The target was a macroglobulin domain-containing protein.

Target sequence: MGVGVALLMLAAVASAQDGFRVTHTADRSNPGQTRINGTVFNDNRLDAVDVYVTAEALDASGKTVARGIAFVSPSIASGRSASFSATVPTMPGATSYRARVSSFRFGAGLQSP

Starting minibinder sequence: PRIKLVNMPDDPKLMERAMAIVRKYATDPDDEVVILYDKFDDAAIIAIFNPHTGELLTPTIDL

All structures and binding effects described here were inferred by computation, not measured.

## Candidate 1

The predicted effect on affinity of changing binder isoleucine 45 to leucine was detrimental. In the starting design, Ile45 on strand 3 lay against target Thr54, Arg67 and Ile69, whereas the leucine variant could not be placed reliably. As the two side chains are equal in size, the position of the branch probably mattered. The starting design remained the running best.

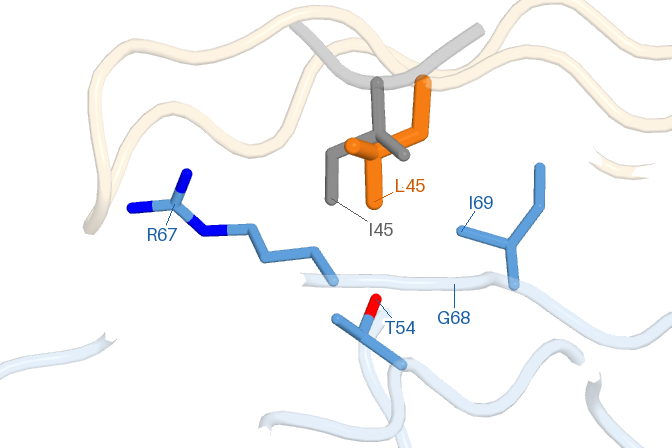
Binder isoleucine 45 to leucine, with the old side chain in gray, the new one in orange, and target Thr54, Arg67, Gly68 and Ile69 in blue. These views use one predicted model apiece and draw its polar contacts as dashes; only those that persist from model to model count as bonds in the text.

## Candidate 2

The replacement of binder aspartate 42 to asparagine was classified as affinity-neutral in the prediction. Neither residue at this strand 3 position engaged the target consistently. Elsewhere, binder Pro59 met target Pro89 and binder Thr60 bonded to the backbone of target Arg67, while hydrogen bonds to target Tyr52 and Thr54 disappeared. These shifts may have offset each other, and the replacement was not kept.

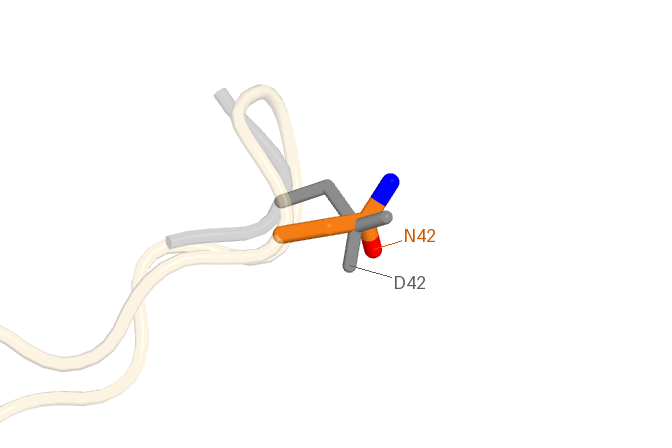
Binder aspartate 42 to asparagine, with no target residue near enough to be drawn.

## Candidate 3

The modelled effect of binder valine 6 to leucine and valine 34 to methionine on binding was detrimental. The valines, on strands 1 and 2, had touched target Tyr52 and Ile69, respectively. No dependable complex emerged with the longer side chains, which may have crowded the interface. Neither could be blamed individually, and both valines stayed.

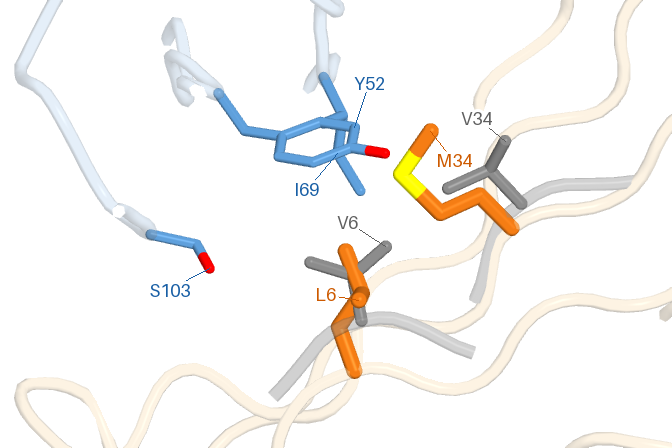
Binder valine 6 to leucine and valine 34 to methionine, with target Tyr52, Ile69 and Ser103.

## Candidate 4

Changing binder phenylalanine 40 to isoleucine was predicted to boost affinity greatly. This loop residue rested against target Arg100 both before and after, so the contacts alone did not explain the gain. A smaller, nonaromatic side chain may have fitted more easily beside the arginine. The Ile40 design became the running best.

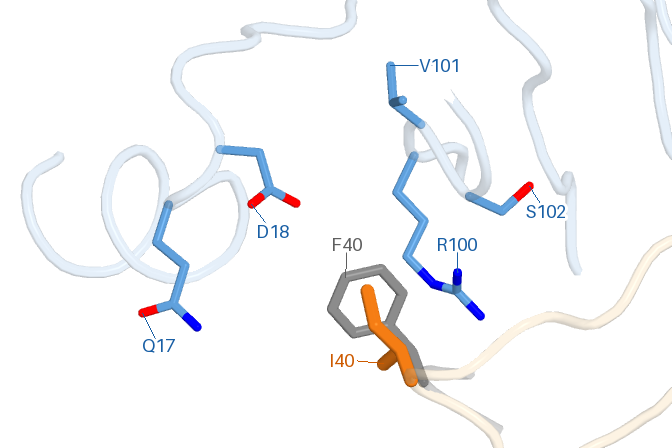
Binder phenylalanine 40 to isoleucine, with target Gln17, Asp18, Arg100, Val101 and Ser102.

## Candidate 5

The computed outcome of binder lysine 4 to leucine and leucine 36 to tyrosine was a large loss of binding. Binder Lys4 on strand 1 had only grazed target Tyr52, while binder Leu36 on strand 2 had spanned target Tyr52 and Ile69. The variant had no credible bound arrangement. A bulky tyrosine might have disrupted that hydrophobic patch, but it was not tested alone. Both replacements were dropped.

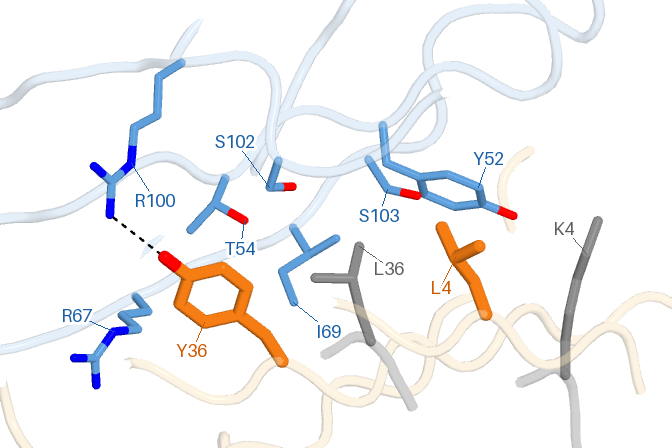
Binder lysine 4 to leucine and leucine 36 to tyrosine, with target residues including Tyr52, Thr54 and Ile69.

## Candidate 6

The expected effect on affinity of binder threonine 60 to glutamine and aspartate 62 to threonine was strongly detrimental. Both original loop residues had engaged target Arg67, the aspartate through a salt bridge. Binder Gln60 instead met target Gly68 and hydrogen-bonded to the backbone of target Ile69, while binder Thr62 scarcely reached the arginine. Binder Ile45 also left target Thr54, and binder Thr58 lost its bond to the target Arg67 backbone. The missing charge pair may have contributed, and the running best stood.

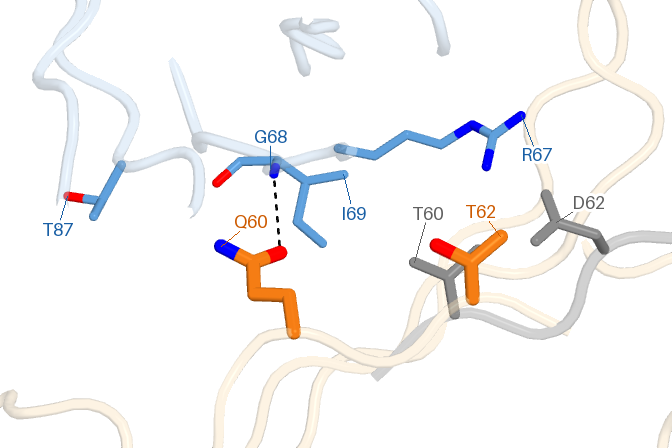
Binder threonine 60 to glutamine and aspartate 62 to threonine, with the old binder overlaid on the new pose near target Arg67, Gly68, Ile69 and Thr87.

## Candidate 7

Binder aspartate 62 to glutamate was computationally classified as affinity-reducing. The longer loop residue kept the salt bridge to target Arg67 and also lay against it. However, binder Ile45 lost contact with target Thr54, and the hydrogen bond to the arginine's backbone passed from binder Thr58 to Thr60. Conserving the charge was apparently insufficient when the reach changed, and the aspartate was retained.

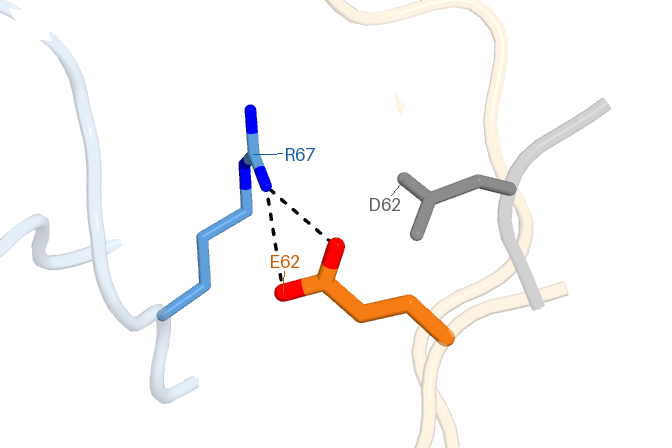
Binder aspartate 62 to glutamate beside target Arg67, with the old binder overlaid on the new pose.

## Candidate 8

The predicted effect of binder alanine 47 to serine and leucine 56 to threonine on binding was favorable. Position 47 on strand 3 still touched target Ile69, and position 56 on strand 4 still touched target Thr87. The unchanged partners offered no clear explanation, although a small, polar threonine could plausibly suit a neighboring threonine. Both replacements entered the running best.

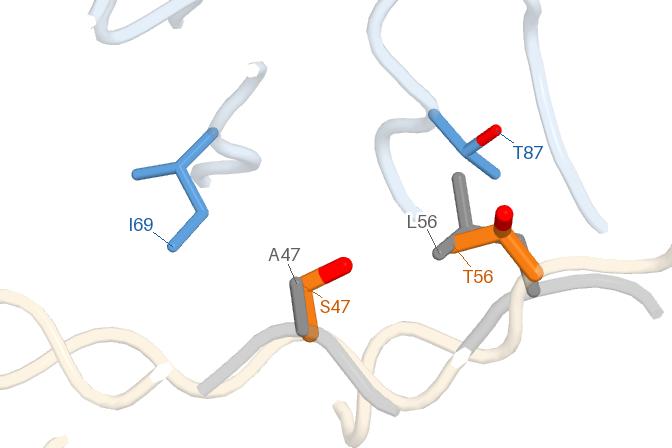
Binder alanine 47 to serine and leucine 56 to threonine near target Ile69 and Thr87, with the old binder overlaid on the new pose.

## Candidate 9

The modelled outcome of binder isoleucine 40 to glutamate was no real change in binding. Glutamate preserved the loop's contact with target Arg100, formed a salt bridge with it and hydrogen-bonded to target Gln17. The cost of stripping water from a charged group may have cancelled these gains. Isoleucine was carried forward.

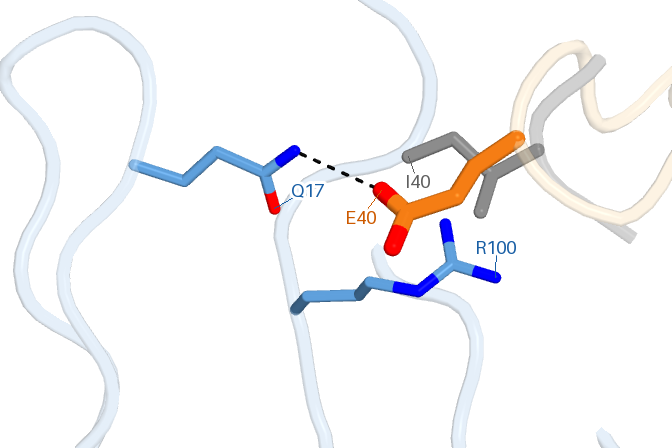
Binder isoleucine 40 to glutamate, with target Gln17 and Arg100.

## Candidate 10

Reverting binder threonine 56 to leucine was predicted to compromise affinity severely. Leucine reached from strand 4 to target Pro89 as well as Thr87, and new contacts formed elsewhere with target Gln33 and Arg67. Binder Val34 and Ser47, however, both separated from target Ile69, suggesting that the larger residue shifted the binder off this hydrophobic site. Threonine was thus favored here, at least alongside binder Ser47, and was kept.

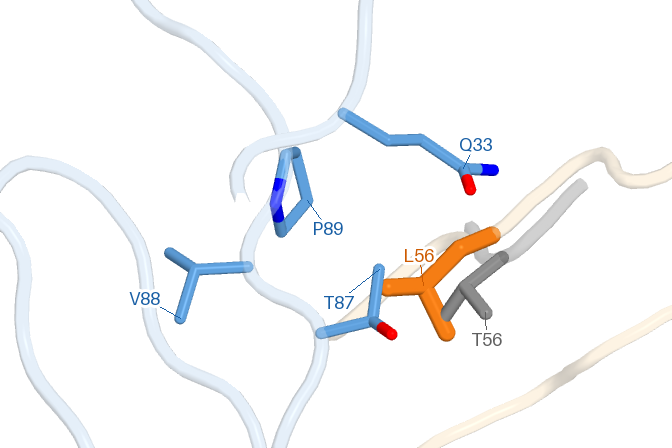
Binder threonine 56 to leucine near target Gln33, Thr87, Val88 and Pro89, with the old binder overlaid on the new pose.

## Candidate 11

The computed effect on affinity of binder aspartate 38 to glutamine and threonine 56 to tyrosine was highly detrimental. Binder Asp38 on strand 2 had hydrogen-bonded to target Thr54 and paired with target Arg100, and binder Thr56 had adjoined target Thr87. No trustworthy complex was obtained. The lost charge, the added bulk or both could have been responsible, and neither replacement was adopted.

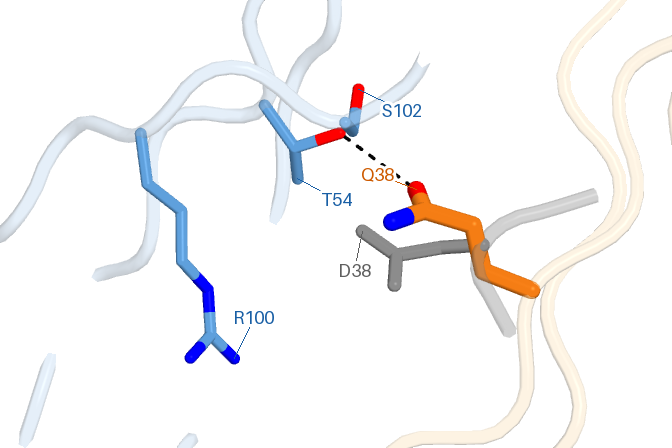
Binder aspartate 38 to glutamine, with target Thr54, Arg100 and Ser102.

## Candidate 12

The pairing of binder glutamate 32 to proline with aspartate 62 to glutamate was classified as strongly affinity-reducing in the prediction. Binder Glu32 on strand 2 had made no lasting target contact, whereas binder Asp62 had formed a salt bridge with target Arg67. The variant's placement was uncertain. Glutamate at position 62 had already been unfavorable in an earlier design, and proline, which lacks a backbone amide hydrogen, may also have disturbed the strand. The running best was unchanged.

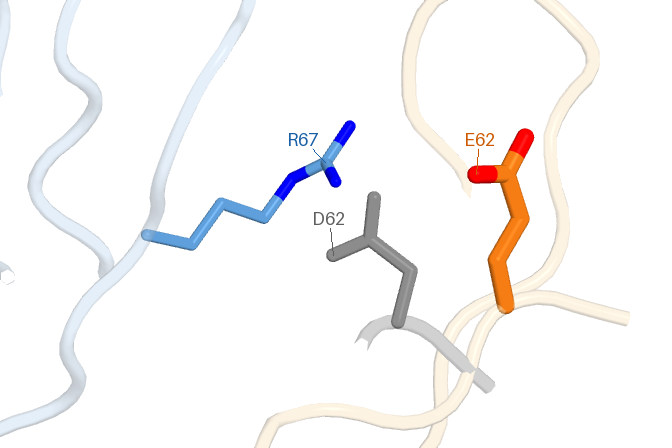
Binder aspartate 62 to glutamate, with target Arg67.

## Candidate 13

The expected effect of binder valine 6 to methionine and isoleucine 40 to tryptophan on binding was severely detrimental. The original residues had contacted target Tyr52 and Arg100, respectively, and the variant could not be positioned with confidence. Tryptophan may have shared the apparent drawback of phenylalanine in this loop, but its effect could not be separated from that of methionine. Both were discarded.

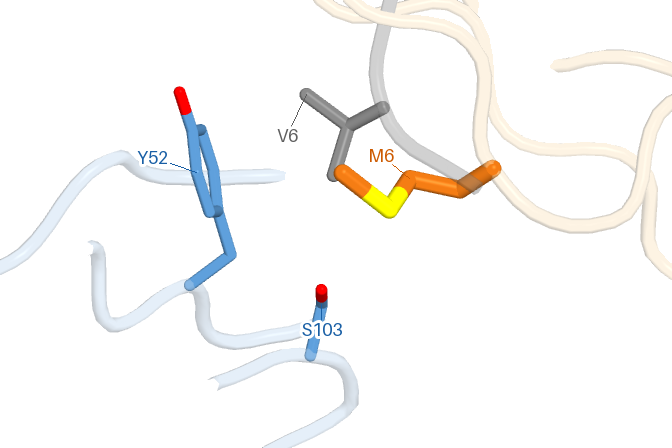
Binder valine 6 to methionine, with target Tyr52 and Ser103.

## Candidate 14

Changing binder isoleucine 45 to valine was predicted to compromise affinity. Isoleucine had covered target Thr54, Arg67, Gly68 and Ile69, of which valine reached only Arg67 and Ile69. Valine shares the branch near the backbone but is a carbon shorter, so it probably left the site underfilled. Isoleucine remained in the running best.

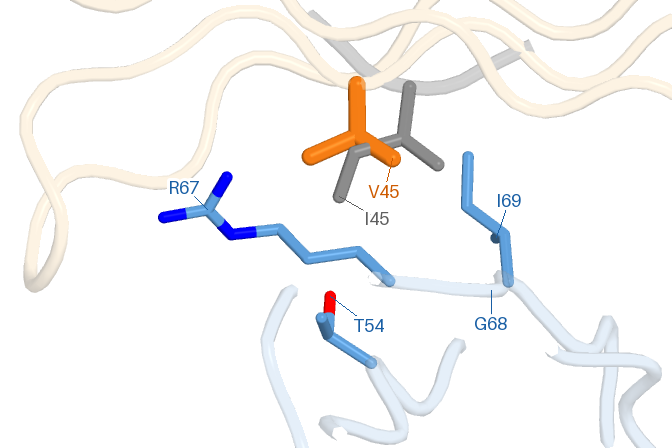
Binder isoleucine 45 to valine, with target Thr54, Arg67, Gly68 and Ile69.

## Candidate 15

The computed outcome of binder aspartate 38 to glutamate was a large loss of binding. Aspartate had linked a hydrogen bond to target Thr54 with a salt bridge to target Arg100, whereas glutamate yielded no reliable binding mode. Since the charge was conserved, the extra methylene probably misplaced the carboxylate. The replacement was rejected.

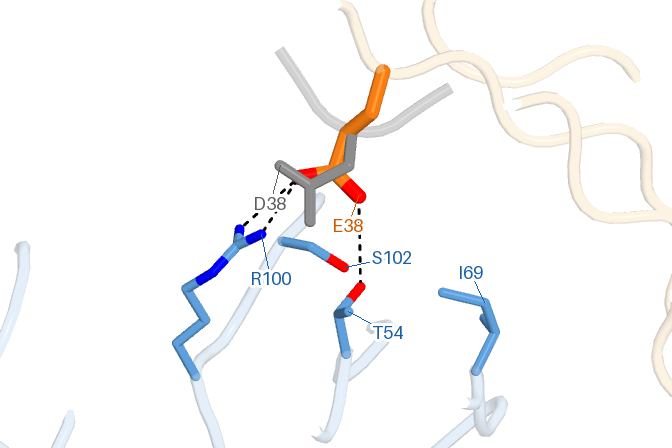
Binder aspartate 38 to glutamate, with target Thr54, Ile69, Arg100 and Ser102.

## Candidate 16

The modelled effect on affinity of binder isoleucine 45 to aspartate was strongly detrimental. Aspartate still touched target Arg67 and Ile69 and formed a salt bridge with the arginine, but no longer met target Thr54 or Gly68. Binder Asp38 also paired with that arginine and gave up its hydrogen bond to target Thr54. The added charge pairs apparently could not make up for the lost hydrophobic fit, and isoleucine stayed.

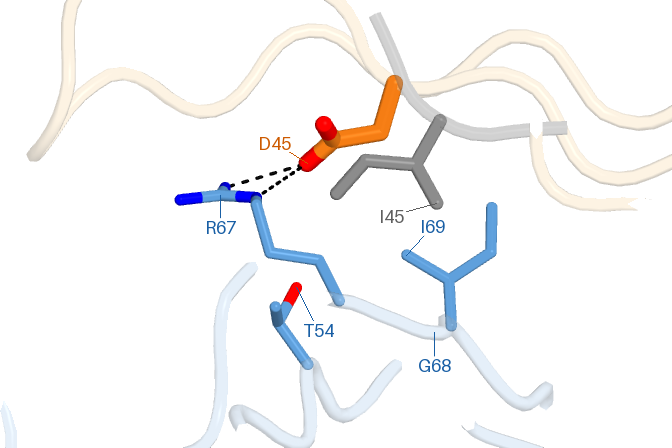
Binder isoleucine 45 to aspartate, with target Thr54, Arg67, Gly68 and Ile69.

## Candidate 17

Binder alanine 43 to valine was computationally classified as affinity-enhancing. Alanine on strand 3 had only brushed target Arg67, whereas valine settled against it. The added methyl groups probably filled space beside the arginine, and valine's preference for strands may also have helped. This design became the running best.

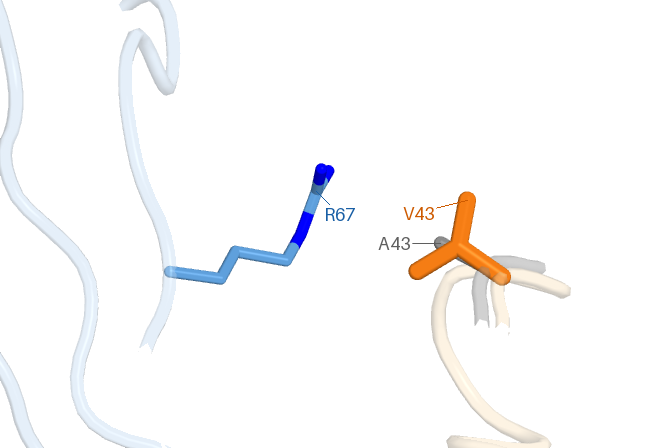
Binder alanine 43 to valine, with target Arg67.

## Candidate 18

The predicted effect of binder isoleucine 40 to aspartate and threonine 58 to methionine on binding was highly detrimental. Position 40 exchanged close packing against target Arg100 for a salt bridge. In the other loop, binder Thr58 had hydrogen-bonded through its backbone to target Gln33 and had also bonded to the backbone of target Thr87. Methionine lost these bonds, kept contact with target Pro89 and reached target Gly68 and Ile69. Binder Asn7, Ile45 and Thr56 also parted from target Ser103, Gly68 and Thr87, respectively. The loss could not be assigned to either replacement, and neither was kept.

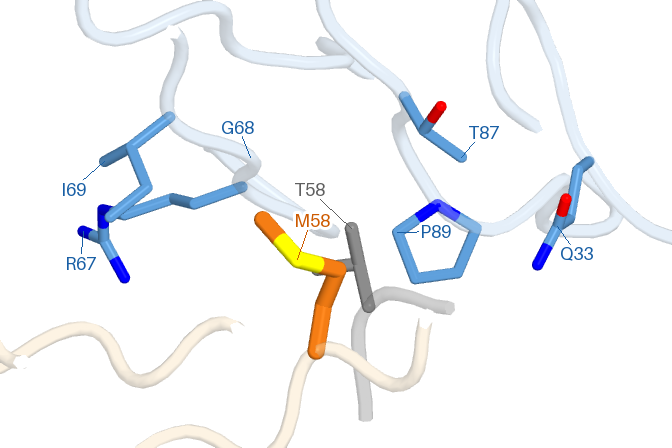
Binder threonine 58 to methionine, with target Gln33, Arg67, Gly68, Ile69, Thr87 and Pro89.

## Candidate 19

Changing binder isoleucine 40 to leucine was expected to leave affinity about the same. Leucine lay against target Arg100 as isoleucine had, and binder Asp62 gained packing contact with target Arg67. The loop seemed more tolerant of altered branching than binder position 45 had been. The running best retained isoleucine.

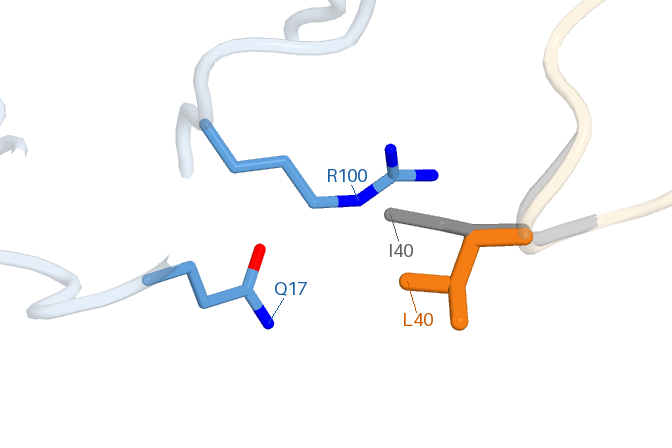
Binder isoleucine 40 to leucine, with target Gln17 and Arg100.

## Final design and interface preferences

The best design overall was candidate 17, predicted to bind far better than the starting design. It carried phenylalanine 40 to isoleucine, alanine 43 to valine, alanine 47 to serine and leucine 56 to threonine, and its interface was modelled with confidence.

Final minibinder sequence: PRIKLVNMPDDPKLMERAMAIVRKYATDPDDEVVILYDKIDDVAIISIFNPHTGETLTPTIDL

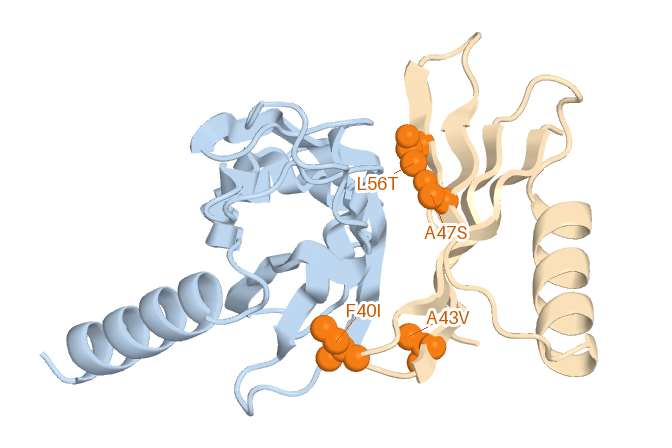
The whole final complex, with the target in pale blue, the binder in pale orange and side chains that differ from the start as orange spheres.

The predictions favored a closely fitted hydrophobic center, with binder Val6, Val34 and Leu36 covering target Tyr52 and Ile69, and binder Ile45 lying across target Arg67 to Ile69. Isoleucine outperformed every alternative tried at position 45. Around this center, they favored short acidic side chains: binder Asp38 for target Thr54 and Arg100, and binder Asp62 for target Arg67. Binder Asp41 paired with both arginines but was never varied.

The same arginines also offered packing surfaces. Valine was preferred to alanine at binder position 43, and a medium-sized, nonaromatic residue suited position 40, where isoleucine, leucine and glutamate were comparable. Near target Thr87 and Pro89, the favored design had compact threonines at binder positions 56, 58 and 60, although only position 56 was tested alone. Binder Ser47 adjoined target Ile69 without a demonstrated benefit of its own.

The predictions argued against lengthening the aspartates at binder positions 38 and 62, shrinking, reshaping or charging position 45, and placing an aromatic ring at 40 or leucine at 56. Paired replacements that enlarged the hydrophobic center also fared poorly. Overall, side-chain fit appeared to matter more to predicted affinity than additional salt bridges.